# Fitting a helical binder to a charged enzyme surface

A methionine lies in a loop of 6-carboxy-5,6,7,8-tetrahydropterin synthase from an unclassified Sphingomonas, offering a greasy side chain in a site rich in arginines and other polar residues. This enzyme is our target, and its partner is a 94-residue minibinder. All structures and binding effects here are computed predictions, with no laboratory measurement behind them.

Target sequence: MRTLTGVGGIFCPAHRDLESRALHGHSWEVTAWFAGRPNAAHRQEQLAAILRRLDHTELGVELSWGEDIAQRIAERFNDSMCVQVDVSRPLERIYARWER

Starting binder: SLEETAKQKKLAIEQPIKSLIAILTSIIVLIIEIAKGGPKSAKAKDAKEELQDDVKNAVGETQDYINMLKDKDPKFAKKLKPIAGIFKIIQALV

Backbone model:
């Protein structure tokens, strides 16, 4: 049996669409999943810090896909117990996932 | 299972090494940014925040591994406590 702990955050980057140059802010719902029964409050704070940093580093040309966002978040955790990151826009029914 | 516990113990040693590398990298970046634009520059302040985050993460991650293993191998989990203590000392300095 495997149990996972999920922590969530919202990533709302305010930057322009690559093709249109118009500012199109999209809210991404993020969930990071961990093995090992970690302190959930700590991991949620860690996720919030990662998301704040991504907002400051520009998503422009390099991070336009949900899959790339999920992978970058996983890389920022830099923790083998982080086993999955989900990034979604549920109202648009768009879902992306990184798995370890 | 004994296999799962052995894997978790391996990860519990590997993760602090990764954390230390991240901390050292962030210290080097901070030193470089201070030399370039001074300690109050935007890039130096950003590098200091990254260092503070790296150390906070190292403390929390090490504590998570201790808690994961304390009922499975309490002697091993006890050996991880000094590692958490070192990161807490570093946290107080930054």

The binder's second helix supplies most of the starting contacts, while its first helix meets the target loop around Asn78 to Ser80. Each candidate mutates the running best binder and is compared with it.

## The second helix

The first candidate changes aspartate 64 to isoleucine and tyrosine 65 to phenylalanine. Binder Asp64 rests against target Pro38, hydrogen-bonds to the Asn39 backbone and forms a salt bridge with Arg43. Binder Tyr65 hydrogen-bonds to target Asp79 and lies against Met81. The pair likely makes a far looser binder, and no reliable bound arrangement emerges. Both mutations remove polar groups that have partners, so either could be responsible.

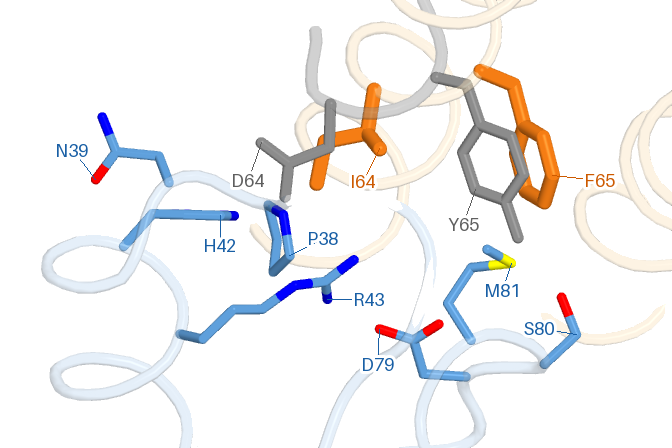
Aspartate 64 to isoleucine and tyrosine 65 to phenylalanine, with old side chains gray, new ones orange, and target residues including Arg43, Asp79 and Met81 blue. Each close-up shows one of several predicted models, with close polar atoms joined by dashes; the text counts only contacts that most of the models share.

Next come aspartate 46 to alanine and asparagine 57 to glutamate. Binder Asp46 pairs with target Arg53, and Asn57 leans on target Gln46. Predicted binding suffers badly, and the binder cannot be placed with confidence. The deleted charge or the longer acid might explain this, but the two effects cannot be separated.

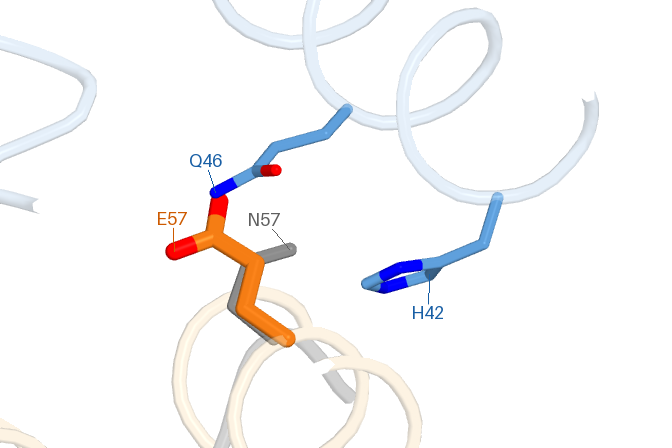
Asparagine 57 to glutamate, beside target His42 and Gln46.

## The first helix and the target's loops

Serine 19 to asparagine and alanine 35 to lysine alter two positions with no lasting hold on the target. Interaction is expected to be disfavoured. Neither new residue makes a steady contact, but binder Asp46 loses its salt bridge to target Arg53. The effect may be indirect, and the contacts do not show how it arises.

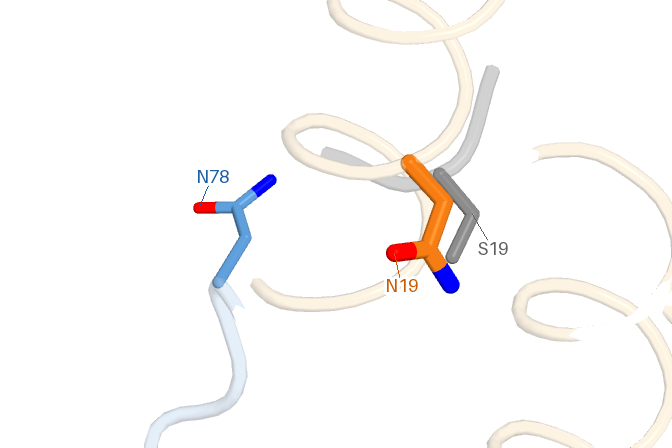
Serine 19 to asparagine, with target Asn78.

Glutamine 15 to lysine replaces a residue that sits against target Asp79 and hydrogen-bonds to the backbone of Asn78 and Ser80. Binding probably deteriorates. The lysine still touches target Asp79, but its backbone partners are Phe77 and Asn78, and binder Asp46 again loses target Arg53. An amide both donates and accepts hydrogen bonds, which may suit this loop better than lysine's donor-only tip.

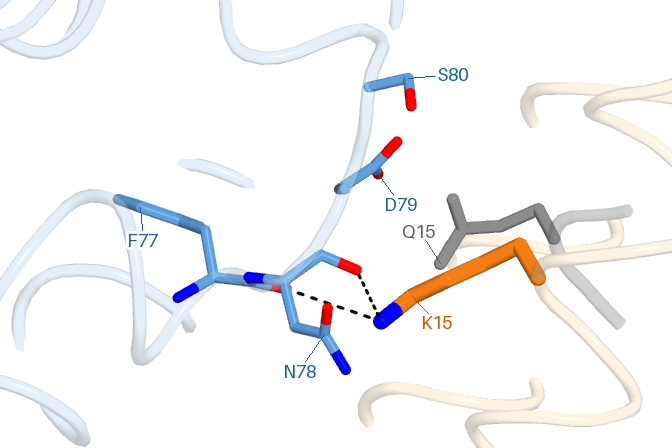
Glutamine 15 to lysine, with target Phe77, Asn78, Asp79 and Ser80.

Another candidate combines glutamine 15 to glutamate, at that same loop contact, with aspartate 53 to glutamate, at a salt bridge to target Arg52. The binder is likely much looser, with no dependable position on the target. The acid at binder position 15 could repel target Asp79, or the extra length at binder position 53 could misalign a charge pair.

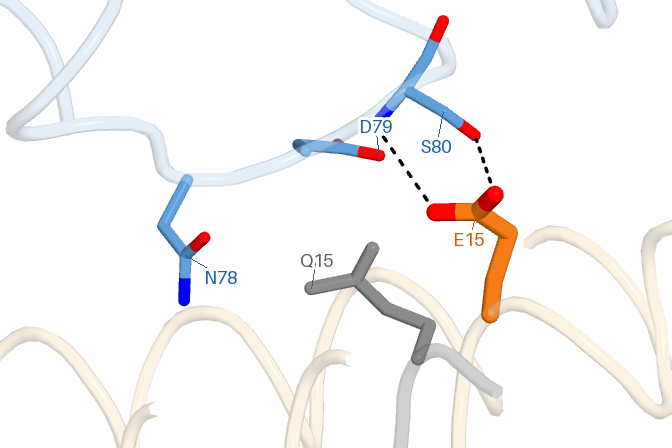
Glutamine 15 to glutamate, with target Asn78, Asp79 and Ser80.

Aspartate 64 to glutamine changes only the residue that engages target Pro38, Asn39 and Arg43. Modelled binding suffers severely, leaving no trustworthy complex. Glutamine can still hydrogen-bond, but it is longer and neutral, so polarity alone seems insufficient here.

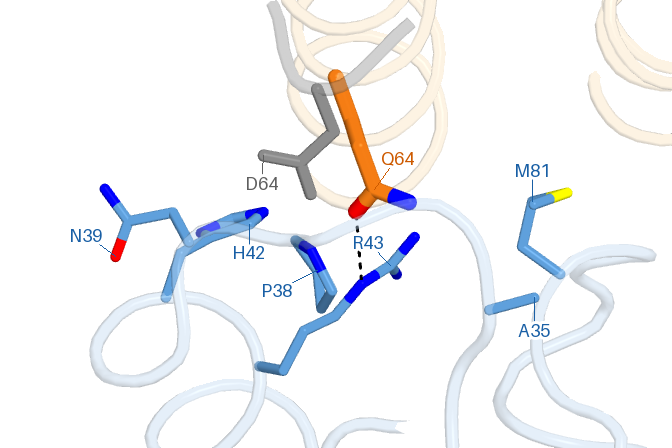
Aspartate 64 to glutamine, near target Pro38, Asn39 and Arg43.

Lysine 18 to leucine replaces a side chain that only grazes target Asn78 and Ser80. Interaction is predicted to be strongly disfavoured, and the binder's placement becomes uncertain. Such faint contacts do not explain so large a loss, though leucine may be poorly suited to these polar surroundings.

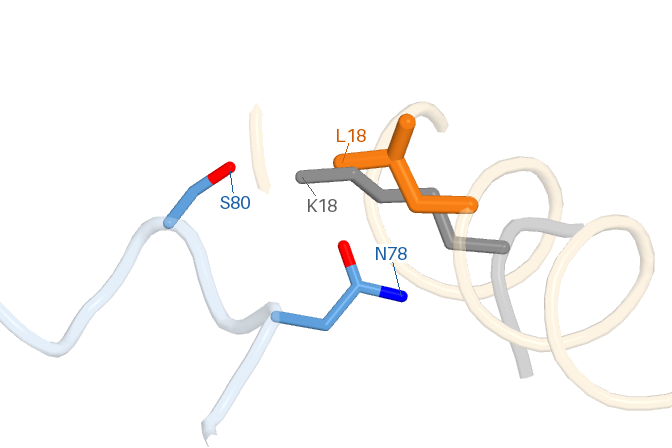
Lysine 18 to leucine, with target Asn78 and Ser80.

## Around the target's Met81

Tyrosine 65 to tryptophan enlarges the ring that touches target Met81 and hydrogen-bonds to Asp79. Binding probably improves, and this candidate becomes the running best. Trp65 keeps the methionine contact without the hydrogen bond, and its broader ring may cover that nonpolar side chain better.

Shifts elsewhere could also contribute. Binder Glu4 gains a hydrogen bond to the backbone of target Met1, while target Arg53 gains a backbone hydrogen bond with binder Glu49 and a salt bridge with binder Asp53. Binder Glu61 loses its bridge to target Arg43.

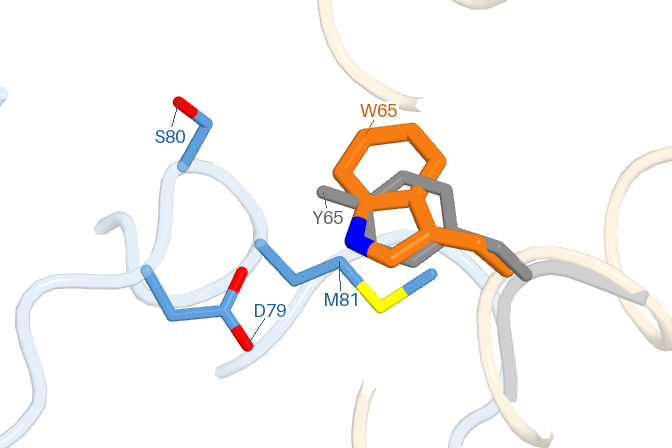
Tyrosine 65 to tryptophan, with target Asp79, Ser80 and Met81.

With Trp65 carried forward, the next mutation is aspartate 64 to tryptophan. The aspartate now touches target Met81 as well as Pro38, Asn39 and Arg43. The swap likely loosens binding greatly, and no convincing complex results. A bulky ring cannot replace the salt bridge and may also crowd the loop.

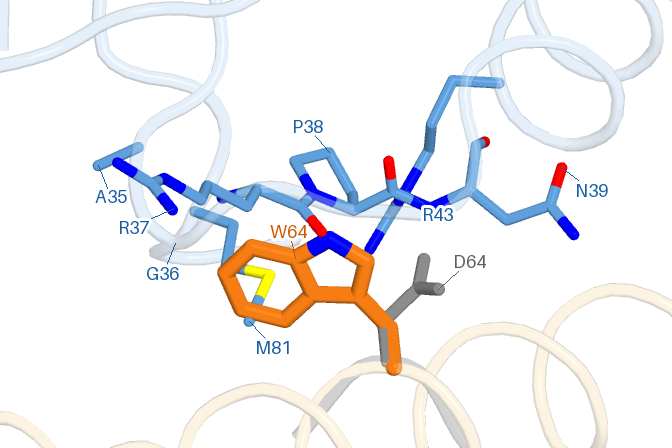
Aspartate 64 to tryptophan, overlaid on the earlier design's pose near target Pro38, Asn39, Arg43 and Met81.

Glutamate 50 to phenylalanine comes together with aspartate 64 to leucine. Binder Glu50 lies along target Arg53 and pairs with both it and Arg76, while binder Asp64 holds the contacts just described. Computed binding suffers heavily, with no clear bound position. Removing two acids that face arginines is a plausible cause, although neither mutation's share is known.

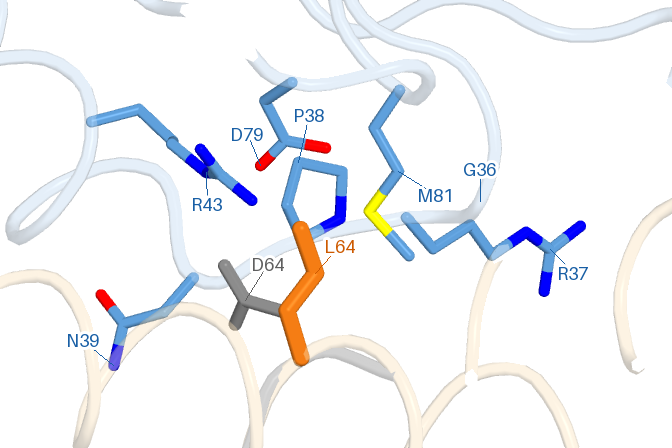
Aspartate 64 to leucine, overlaid on the earlier design's pose near target Pro38, Asn39 and Arg43.

## The target's Gln46 and nearby loops

Leucine 11 to glutamate and asparagine 57 to aspartate alter residues resting on target Ser80 and Gln46, respectively. Interaction is expected to be favoured, and both mutations join the running best. Each new residue keeps its predecessor's contact. Binder Trp65 gains a hydrogen bond to target Asp79, while binder Glu4 and Gln15 lose theirs to the target backbone at Met1 and Ser80. Extra negative charge may suit this arginine-rich site, but this candidate alone cannot assign the credit.

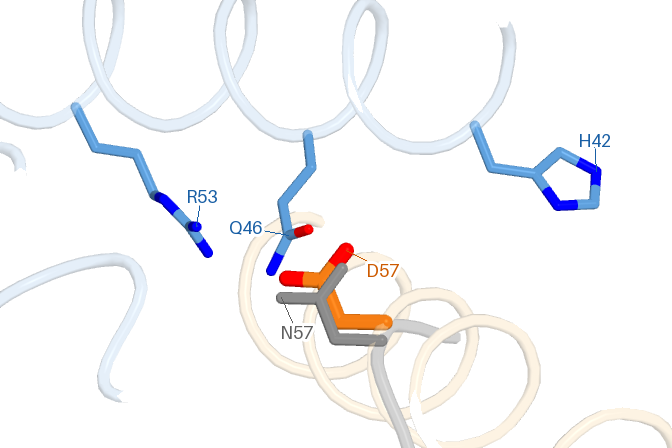
Asparagine 57 to aspartate, with target His42, Gln46 and Arg53.

Aspartate 57 to asparagine undoes one of those mutations, at the contact with target Gln46. Binding probably persists about unchanged, and the running best retains Asp57. Asparagine touches the same target residue, so the charge here appears dispensable. By inference, binder Glu11 is the likelier source of the preceding gain.

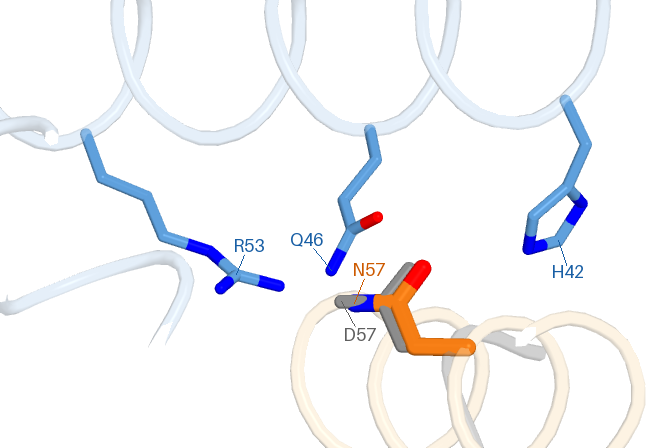
Aspartate 57 to asparagine, with target His42, Gln46 and Arg53.

Aspartate 64 to serine shortens the side chain that meets target Pro38, Asn39, Arg43 and Met81. This likely makes a far looser binder, again without a reliable placement. Since serine is small, crowding cannot explain every result at this position. All the replacements lack the carboxylate, which suggests that this group is what matters.

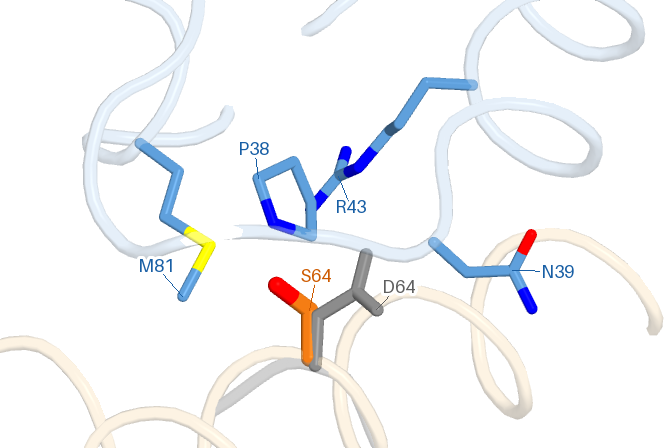
Aspartate 64 to serine, overlaid on the earlier design's pose near target Pro38, Asn39, Arg43 and Met81.

## Along the target's helical face

Lysine 18 to arginine is paired with lysine 56 to glutamate. In the running best, Lys18 rests on target Asn78 and Lys56 just brushes target Glu45. Predicted binding suffers. Arg18 preserves its contact, whereas Glu56 brings a negative charge close to target Glu45. Repulsion is a reasonable explanation, though the arginine could also play a part.

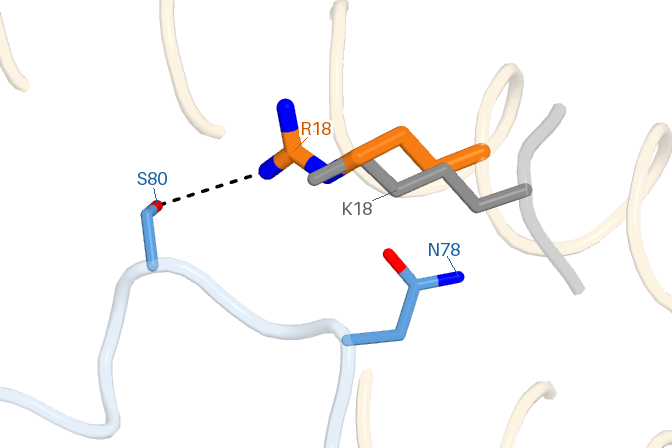
Lysine 18 to arginine, with target Asn78 and Ser80.

Glutamate 61 to aspartate trims one carbon from an acid that hydrogen-bonds to target Gln46 and sits near the like-charged Asp79. Interaction is predicted to be favoured, making this the running best. Binder Asp61 keeps the bond to target Gln46, adds both a backbone and a side-chain hydrogen bond with His42, and restores the salt bridge to Arg43. Target Asp79 remains close, so the gain probably reflects a better-placed carboxylate more than relief from repulsion.

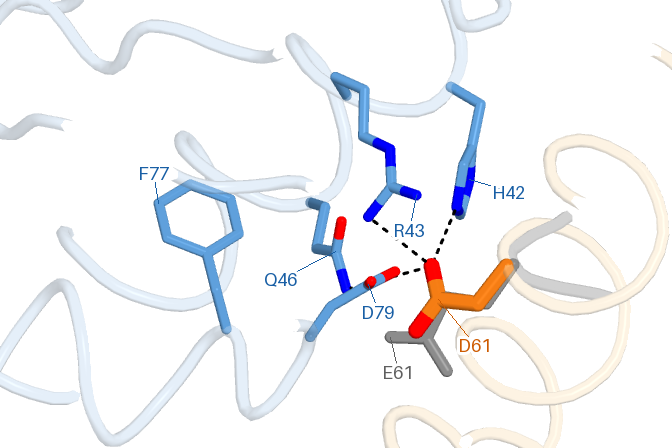
Glutamate 61 to aspartate, with target His42, Arg43, Gln46 and Asp79.

Aspartate 46 to serine changes a residue that by now only skims target His56. Binding probably stays much the same, and the running best keeps Asp46. Serine makes no lasting contact, and with the original salt bridge already gone, there seems little to lose.

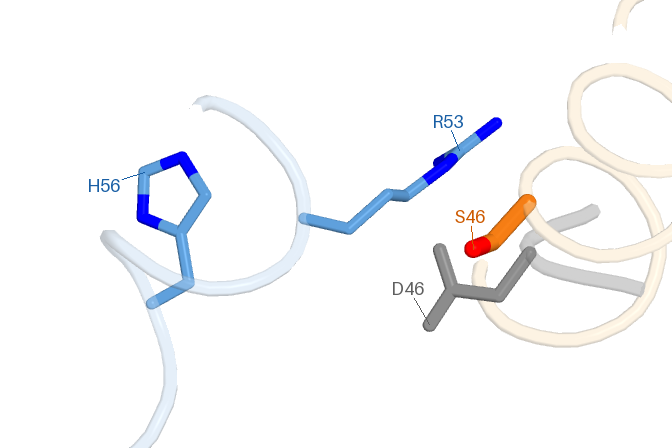
Aspartate 46 to serine, with target Arg53 and His56.

## The whole interface

The best design overall carries leucine 11 to glutamate, asparagine 57 to aspartate, glutamate 61 to aspartate and tyrosine 65 to tryptophan. It is predicted to bind far better than the start, with a confidently modelled interface.

Final binder: SLEETAKQKKEAIEQPIKSLIAILTSIIVLIIEIAKGGPKSAKAKDAKEELQDDVKDAVGDTQDWINMLKDKDPKFAKKLKPIAGIFKIIQALV

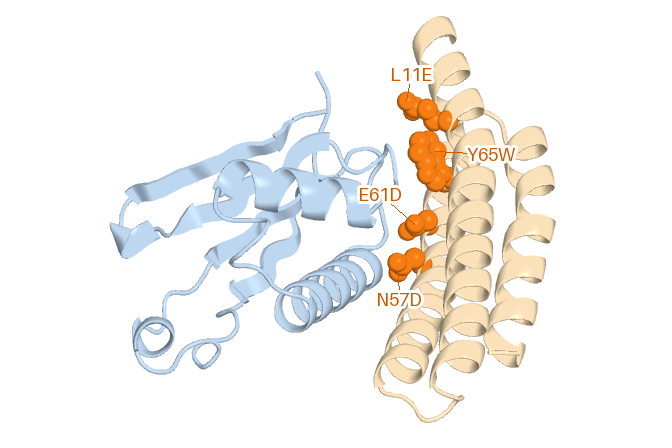
The final complex, with the target pale blue, the binder pale orange and side chains that differ from the start as orange spheres.

The predictions favour a second helix that presents acids to the target's arginines. Aspartates at binder positions 61 and 64 share target Arg43 and hydrogen-bond to its neighbours, while binder Glu50 and Asp53 engage target Arg53. Target Met81 calls for nonpolar cover, supplied by a large aromatic at binder position 65 alongside binder Met68. On the first helix, the predictions favour keeping Gln15 and Lys18 against the target's Asn78 loop, and probably a glutamate at position 11.

Binder position 57 accepts asparagine or aspartate, and position 46 tolerates serine in the final setting. The changes to avoid are replacing binder Asp64, putting lysine at position 15 or leucine at 18 and, less certainly, placing acids at 15 or 56, where they face the target's own Asp79 and Glu45.